# Fitting a minibinder to the helices of FliE

FliE, a flagellar hook-basal body protein from Bacillota, poses a problem of mixed chemistry. This site sets greasy and aromatic side chains beside charged ones, with exposed backbone at the chain's end. A binder must cover the nonpolar surface without stranding polar groups.

Target sequence: MIIRSIGGESNNIVGASKKQADNSFNDILAKAFETVNGYQKGYDDALKKLIAGEDISVHEVMIAAEKAKLSLELAVQVRNKAIEAYQEIMRMQI

Starting minibinder, 87 residues: SKKERKKELLRRAKRIARELAREILEPDSPLAIIFFAAKLAKIHKIFKKLKNNPDLSEEELDFYEEQLEKVEEQIEELVEEVKEANQ

Predicted complex (target, then binder):
Amino acid sequence: MIIRSIGGESNNIVGASKKQADNSFNDILAKAFETVNGYQKGYDDALKKLIAGEDISVHEVMIAAEKAKLSLELAVQVRNKAIEAYQEIMRMQI
Amino acid sequence: SKKERKKELLRRAKRIARELAREILEPDSPLAIIFFAAKLAKIHKIFKKLKNNPDLSEEELDFYEEQLEKVEEQIEELVEEVKEANQ
């Protein structure tokens, strides 16, 4: 049972034909989606609190910003992997 | 023929993949990247299954055609949602 996530590389193995689990790749992408969505919303929420003058520290806003930055880097890595898949499709003859 | 139909589905998959790559390279948000990447991964999987199976039944070709149509619909839905959010 090999489950791979895009952001959870500790369990990340792609490509052995008998271990290719197309459903697990979709699960990895879904988990990346949830992670990116959660961190982006967390940052938006922290900014809203700071602007509204609520009791939130600059340190908390900075932590939220760092999480949002990490989620963007994850999305870029996912994009790069997807573009590799696209290039493979285009190389193959019909 | 089944071989010609298979070629049609492969061409359709390439067309869909090209559209998805365009969306991924023009990112509106990290979430859009993840969504379109997931659809591209599905198209890549379908393409390889079609390419690597020389004797697909008509029922299998129907199944893959439905899957390609579903991806096309999902792309259209997200593109429309992004357009509404930007308006």

Every structure and outcome here comes from computer prediction rather than experiment. Each candidate is compared with the template, the best design so far. Edited positions always belong to the binder.

## The binder's loop and second helix

Problem: Would you expect I to V at position 24, I to S at position 34 and I to Y at position 43 to help engagement?

Solution: No, they should hinder it greatly, and no reliable complex is predicted. In the template, loop residue I24 touches target R79 and I83, while I43 grazes target I89. Binder I34 nestles among target A32, F33, A75 and V78, a nonpolar patch that serine probably cannot fill.

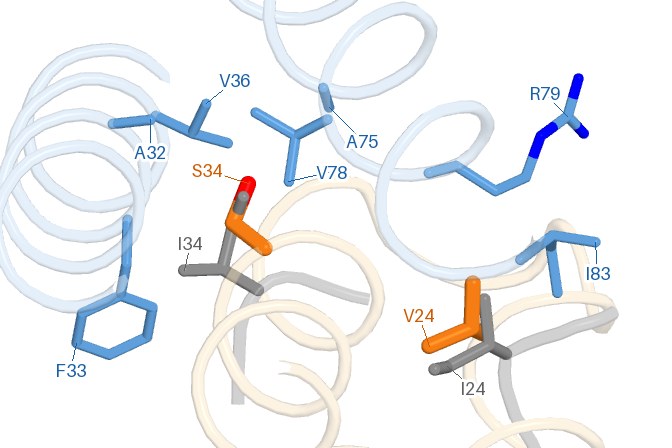
Edits at positions 34 and 24 near target F33, V78 and R79, with old side chains gray, new ones orange and target residues blue. These views use one predicted model apiece and draw its polar contacts as dashes; the text counts only contacts that most of the models share.

Problem: A to E at position 17, L to K at position 31 and L to V at position 40: keep or toss?

Solution: Toss; predicted binding worsens. K31 abandons target F33, V36 and N37 for Q40, and the shorter V40 keeps target A82 but loses Y86. First-helix E17 adds target M90 to Y86 and I89, placing charge on a largely nonpolar surface.

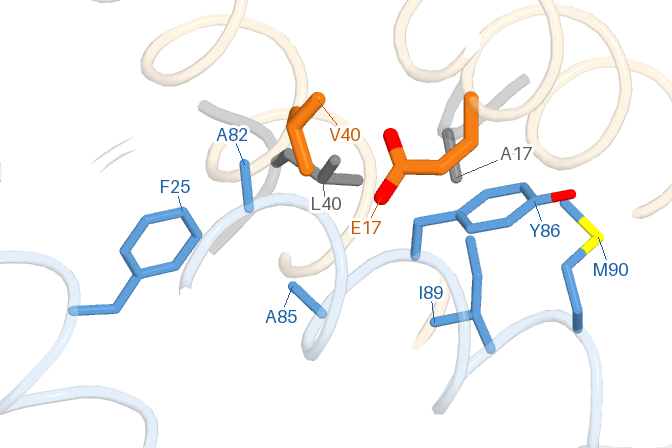
A to E at position 17 and L to V at position 40, near target A82, Y86 and I89.

Problem: Are L to I at position 31, K to R at position 45 and F to R at position 47 harmful or helpful?

Solution: Very harmful, the prediction suggests, with no trustworthy pose. Binder K45 only brushes target D22, but F47 covers target I89 and M92, where arginine seems a poor substitute. Isoleucine's branching may also fit target F33 and V36 less well.

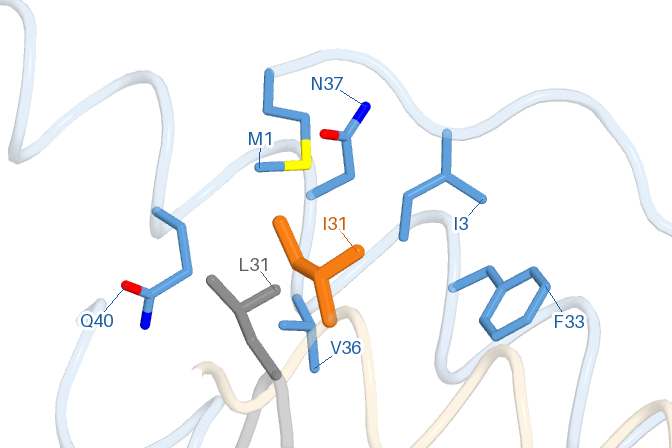
L to I at position 31, near target F33, V36 and N37.

Problem: Is a candidate with K to L at position 7, I to S at position 33 and A to Y at position 37 expected to bind worse?

Solution: Yes, far worse, and its placement is uncertain. Serine would shorten a side chain resting on target A75 and R79, while tyrosine may crowd target L29, V78 and A82, which alanine just reaches. First-helix K7 originally meets target I94.

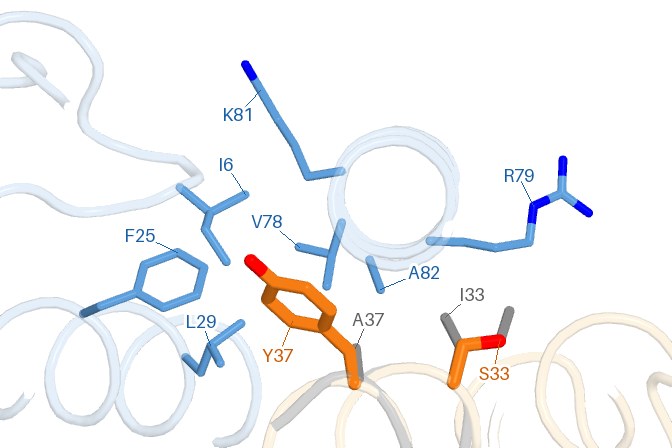
Edits at positions 37 and 33, laid onto the template's pose near target L29, V78 and R79.

Problem: Do I to L at position 24, I to V at position 33 and F to E at position 47 strengthen predicted binding?

Solution: No, it weakens. V33 keeps its partners, and L24 still touches target I83 while its backbone hydrogen-bonds to R79. E47 retains target M92 but loses I89, plausibly because a carboxylate covers nonpolar surface poorly. Binder K14 also loses its hydrogen bond to target M90.

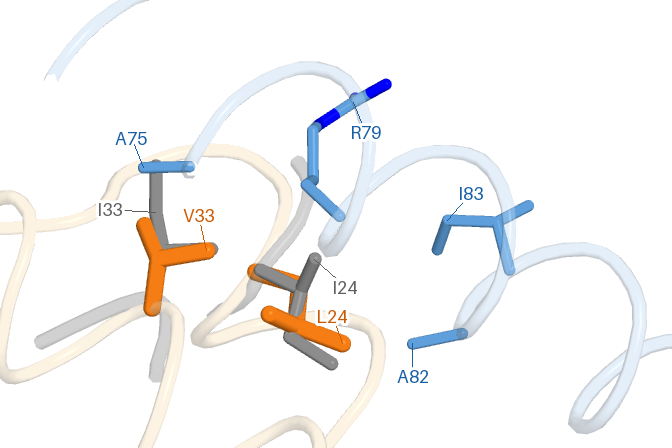
Edits at positions 24 and 33, near target A75, R79 and I83.

Problem: With L to I at position 25, L to F at position 31 and L to F at position 40, does the binder become less sticky?

Solution: Yes, much less, as modelled. F31 gains target Q40 but loses F33, so being hydrophobic may not suffice there. Loop residue I25 trades target I83 for a backbone hydrogen bond to R79. F40 keeps target A82 and Y86.

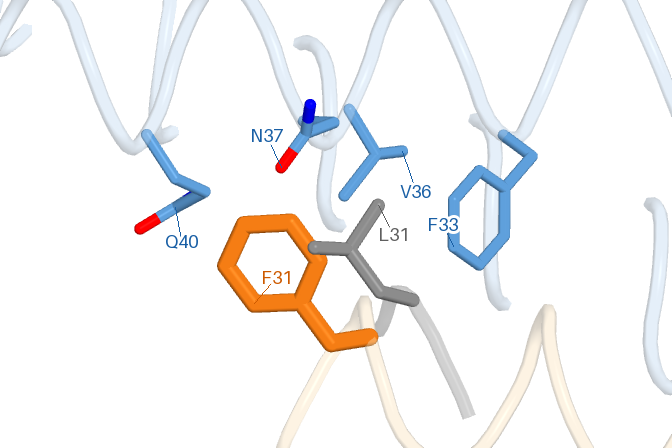
L to F at position 31, near target F33, V36 and Q40.

## Along the target's long helix

Problem: Would you expect R to M at position 11 and L to Y at position 40 to help engagement?

Solution: No, they should hinder it. First-helix M11 still touches target I94, and Y40 still meets A82 and Y86. However, binder I24 loses target I83 and binder I34 loses A32, hinting that the rigid ring disturbs nearby packing.

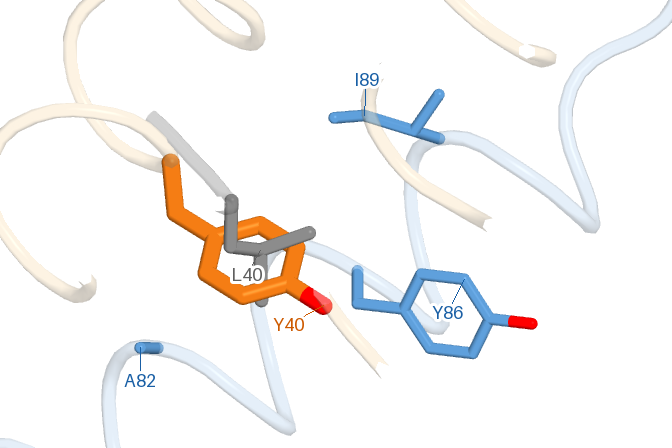
L to Y at position 40, near target A82 and Y86.

Problem: L to S at position 31, A to W at position 37 and A to V at position 38: keep or toss?

Solution: Toss; predicted binding worsens sharply, leaving no credible pose. Both alanines graze target L29, so larger replacements may lack room. Serine also removes most of the side chain that covers target F33 and V36.

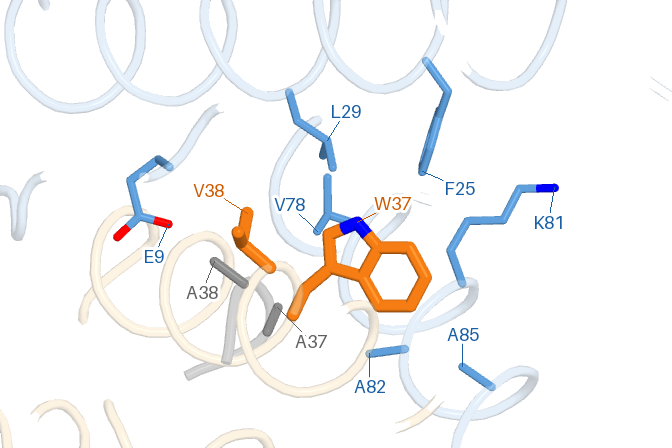
Edits at positions 37 and 38, near target L29, V78 and A82.

Problem: Are K to Q at position 7, R to L at position 18 and K to M at position 49 harmful or helpful?

Solution: Neither, apparently; predicted binding stays about level. Q7 keeps target I94, first-helix L18 swaps target M90 for Y86, and second-helix position 49 has no lasting contact either way. These charges seem dispensable, but the template stays.

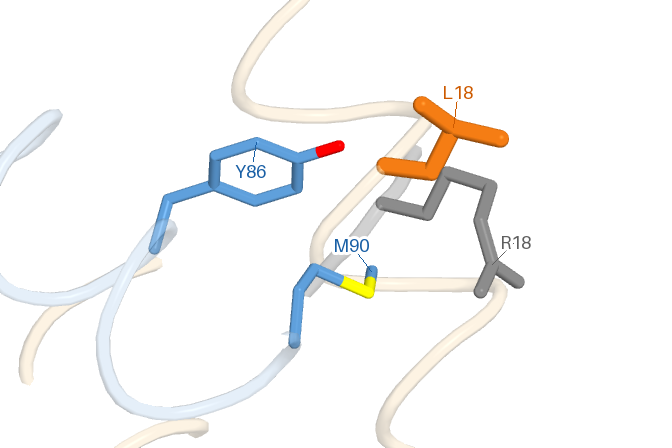
R to L at position 18, near target Y86 and M90.

Problem: Is a candidate with L to E at position 31, L to F at position 40 and I to L at position 43 expected to bind worse?

Solution: Yes, far worse. E31 hardly reaches target F33 and V36, nonpolar partners ill suited to its charge. F40 and L43 keep their predecessors' contacts, although binder I24 again loses target I83.

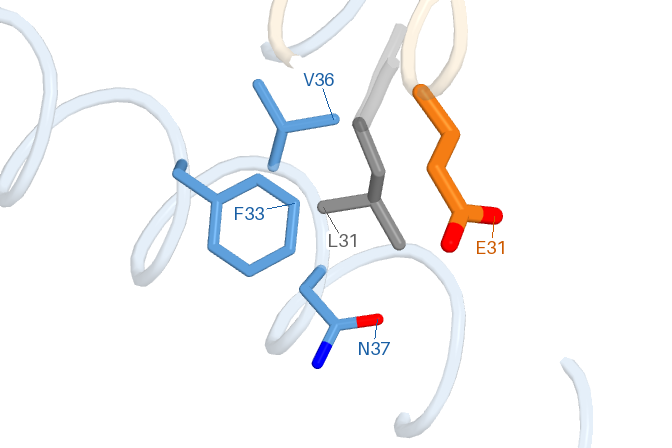
L to E at position 31, near target F33 and V36.

Problem: Do R to V at position 18, I to F at position 24 and P to K at position 30 strengthen predicted binding?

Solution: No, it weakens. V18 keeps target M90, F24 trades target I83 for A82, and K30 adds target A75 to L72. The binder shifts and its L31 loses target F33, perhaps because proline helps position the start of the second helix.

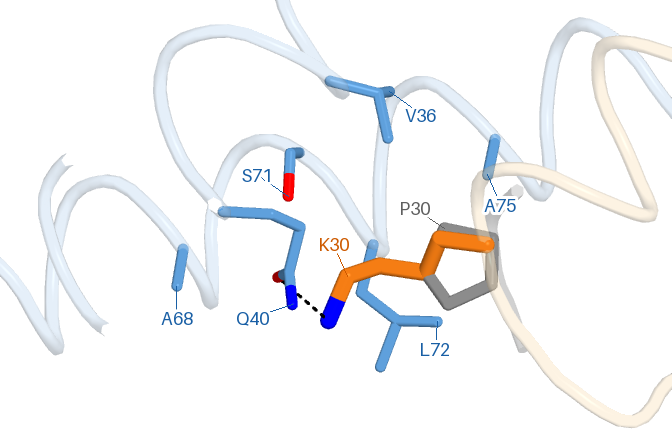
P to K at position 30, near target L72 and A75.

Problem: With I to M at position 33, F to S at position 35 and L to M at position 40, does the binder become less sticky?

Solution: No, it is predicted to become stickier, and this candidate becomes the template. M33 adds target V76 to A75 and R79, M40 keeps A82 and Y86, and binder A37 now settles against target V78. S35 skims target F33, where phenylalanine had no steady contact. Flexible methionines may follow the helical surface better, though no edit is tested alone.

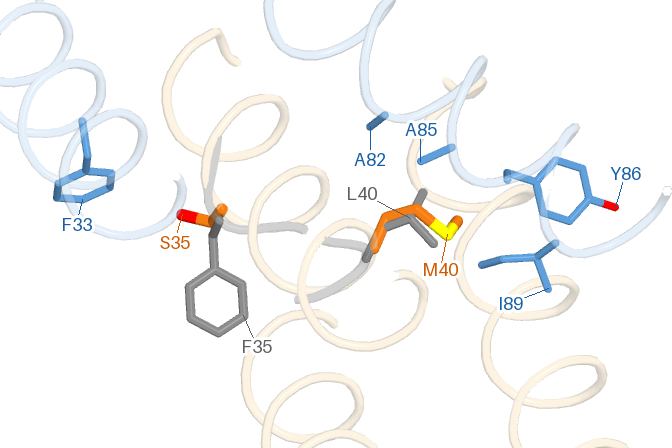
Edits at positions 40 and 35, near target F33, A82 and Y86.

## The target's tail and the neighboring helical face

Problem: Would you expect K to W at position 14, A to Y at position 21 and I to F at position 34 to help engagement?

Solution: No, they should hinder it, despite added contacts: first-helix Y21 gains target I83, and F34 gains target L29. W14 keeps lysine's packing on target I89, M90 and I94 but loses its hydrogen bonds to the M90 and M92 backbone, a likely cost. Binder K7, A17 and R18 also lose contacts.

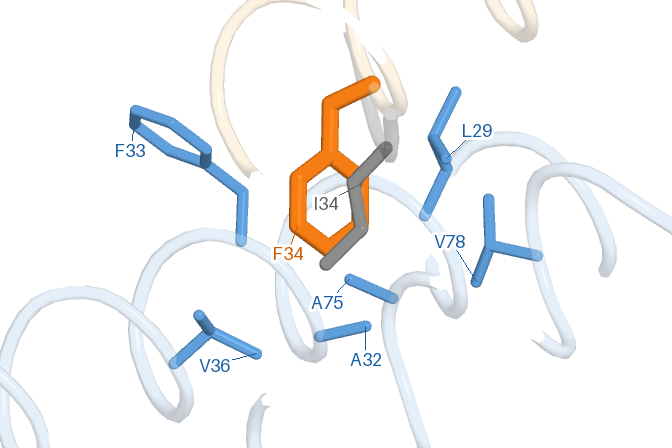
I to F at position 34, near target L29, F33 and V78.

Problem: K to R at position 14, I to L at position 24 and K to L at position 48: keep or toss?

Solution: Keep; predicted binding improves, making this the template. R14 hydrogen-bonds to the backbone of target I89 as well as M90 and M92, consistent with arginine's extra donor groups. L24 restores contact with target I83. Second-helix L48 exchanges a salt bridge with target E88 for nonpolar contact with M92.

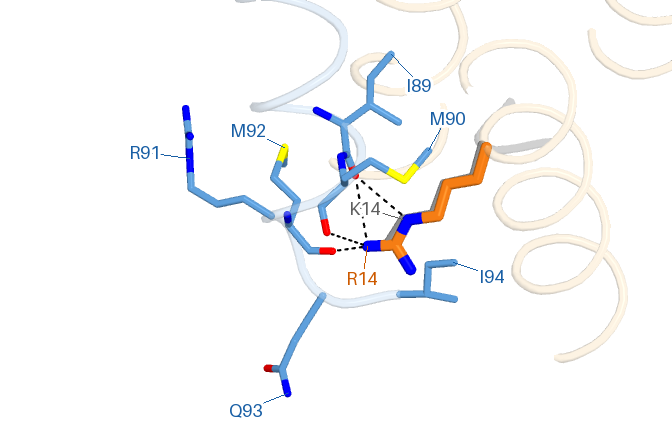
K to R at position 14, near target I89, M90 and M92.

Problem: Are L to V at position 10, A to L at position 21 and L to E at position 31 harmful or helpful?

Solution: Very harmful, as modelled. First-helix V10 keeps target I94, but L21 loses target Y86 and E31 leaves F33 and V36, merely brushing N37. The binder shifts, and a new salt bridge from its D28 to target R79 apparently cannot compensate.

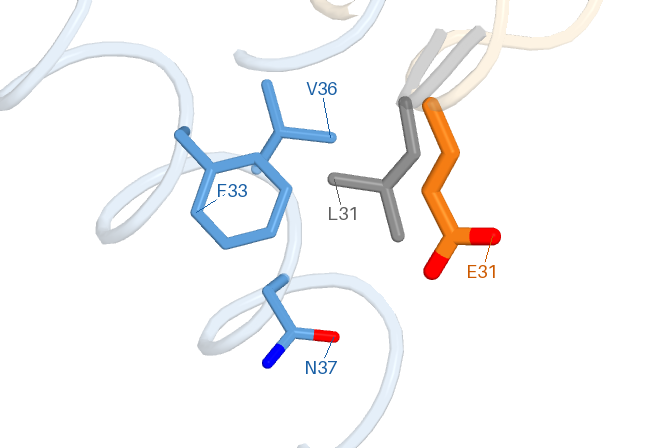
L to E at position 31, near target F33, V36 and N37.

Problem: Is a candidate with R to K at position 11 and L to D at position 24 expected to bind worse?

Solution: No, better, and both edits are carried forward. K11 rests on target I94, which arginine only grazed. D24 gives up target R79 and I83, while binder F36 gains target R79 and A82, and binder R14 settles against I89. The smaller loop residue may make room for F36.

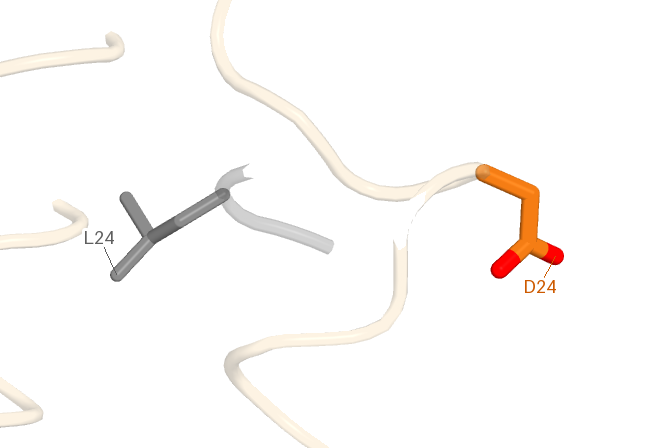
L to D at position 24, with the old binder laid onto the new pose and no target residue close enough to draw.

## The whole interface

This candidate is the best overall, with a confidently modelled interface and far better predicted binding than the start.

Final sequence: SKKERKKELLKRARRIARELAREDLEPDSPLAMISFAAKMAKIHKIFLKLKNNPDLSEEELDFYEEQLEKVEEQIEELVEEVKEANQ

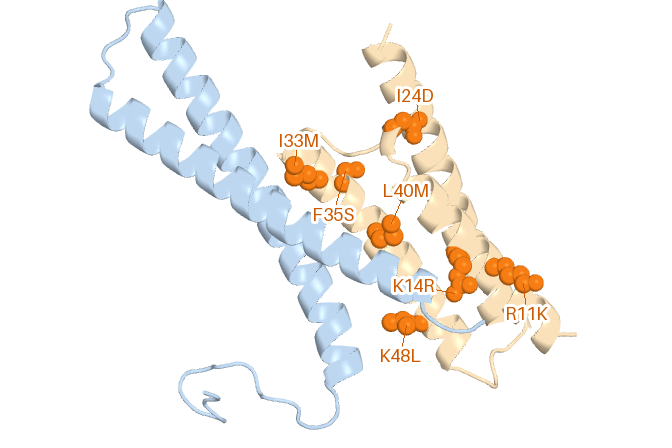
The final complex, with the target pale blue, the binder pale orange and side chains that differ from the start as orange spheres.

Because edits arrive in groups, individual preferences are inferences. The predictions favor a nonpolar second helix: binder L31 and I34 on the patch around target F33, M33 and M40 along the target's long helix, F36 against target R79, A82 and I83, and F47 and L48 on target M92. Binder position 14 appears to need a long hydrogen-bond donor, such as arginine, for the tail's backbone. Binder H44 and K51 add hydrogen bonds to target E88 and the Q93 backbone.

Binder positions 7, 18 and 49 seem tolerant, and position 24 need not touch the target. The predictions argue against replacing L31 or I34, enlarging A21 or A37, placing aromatic rings at position 40, or introducing charge at position 47.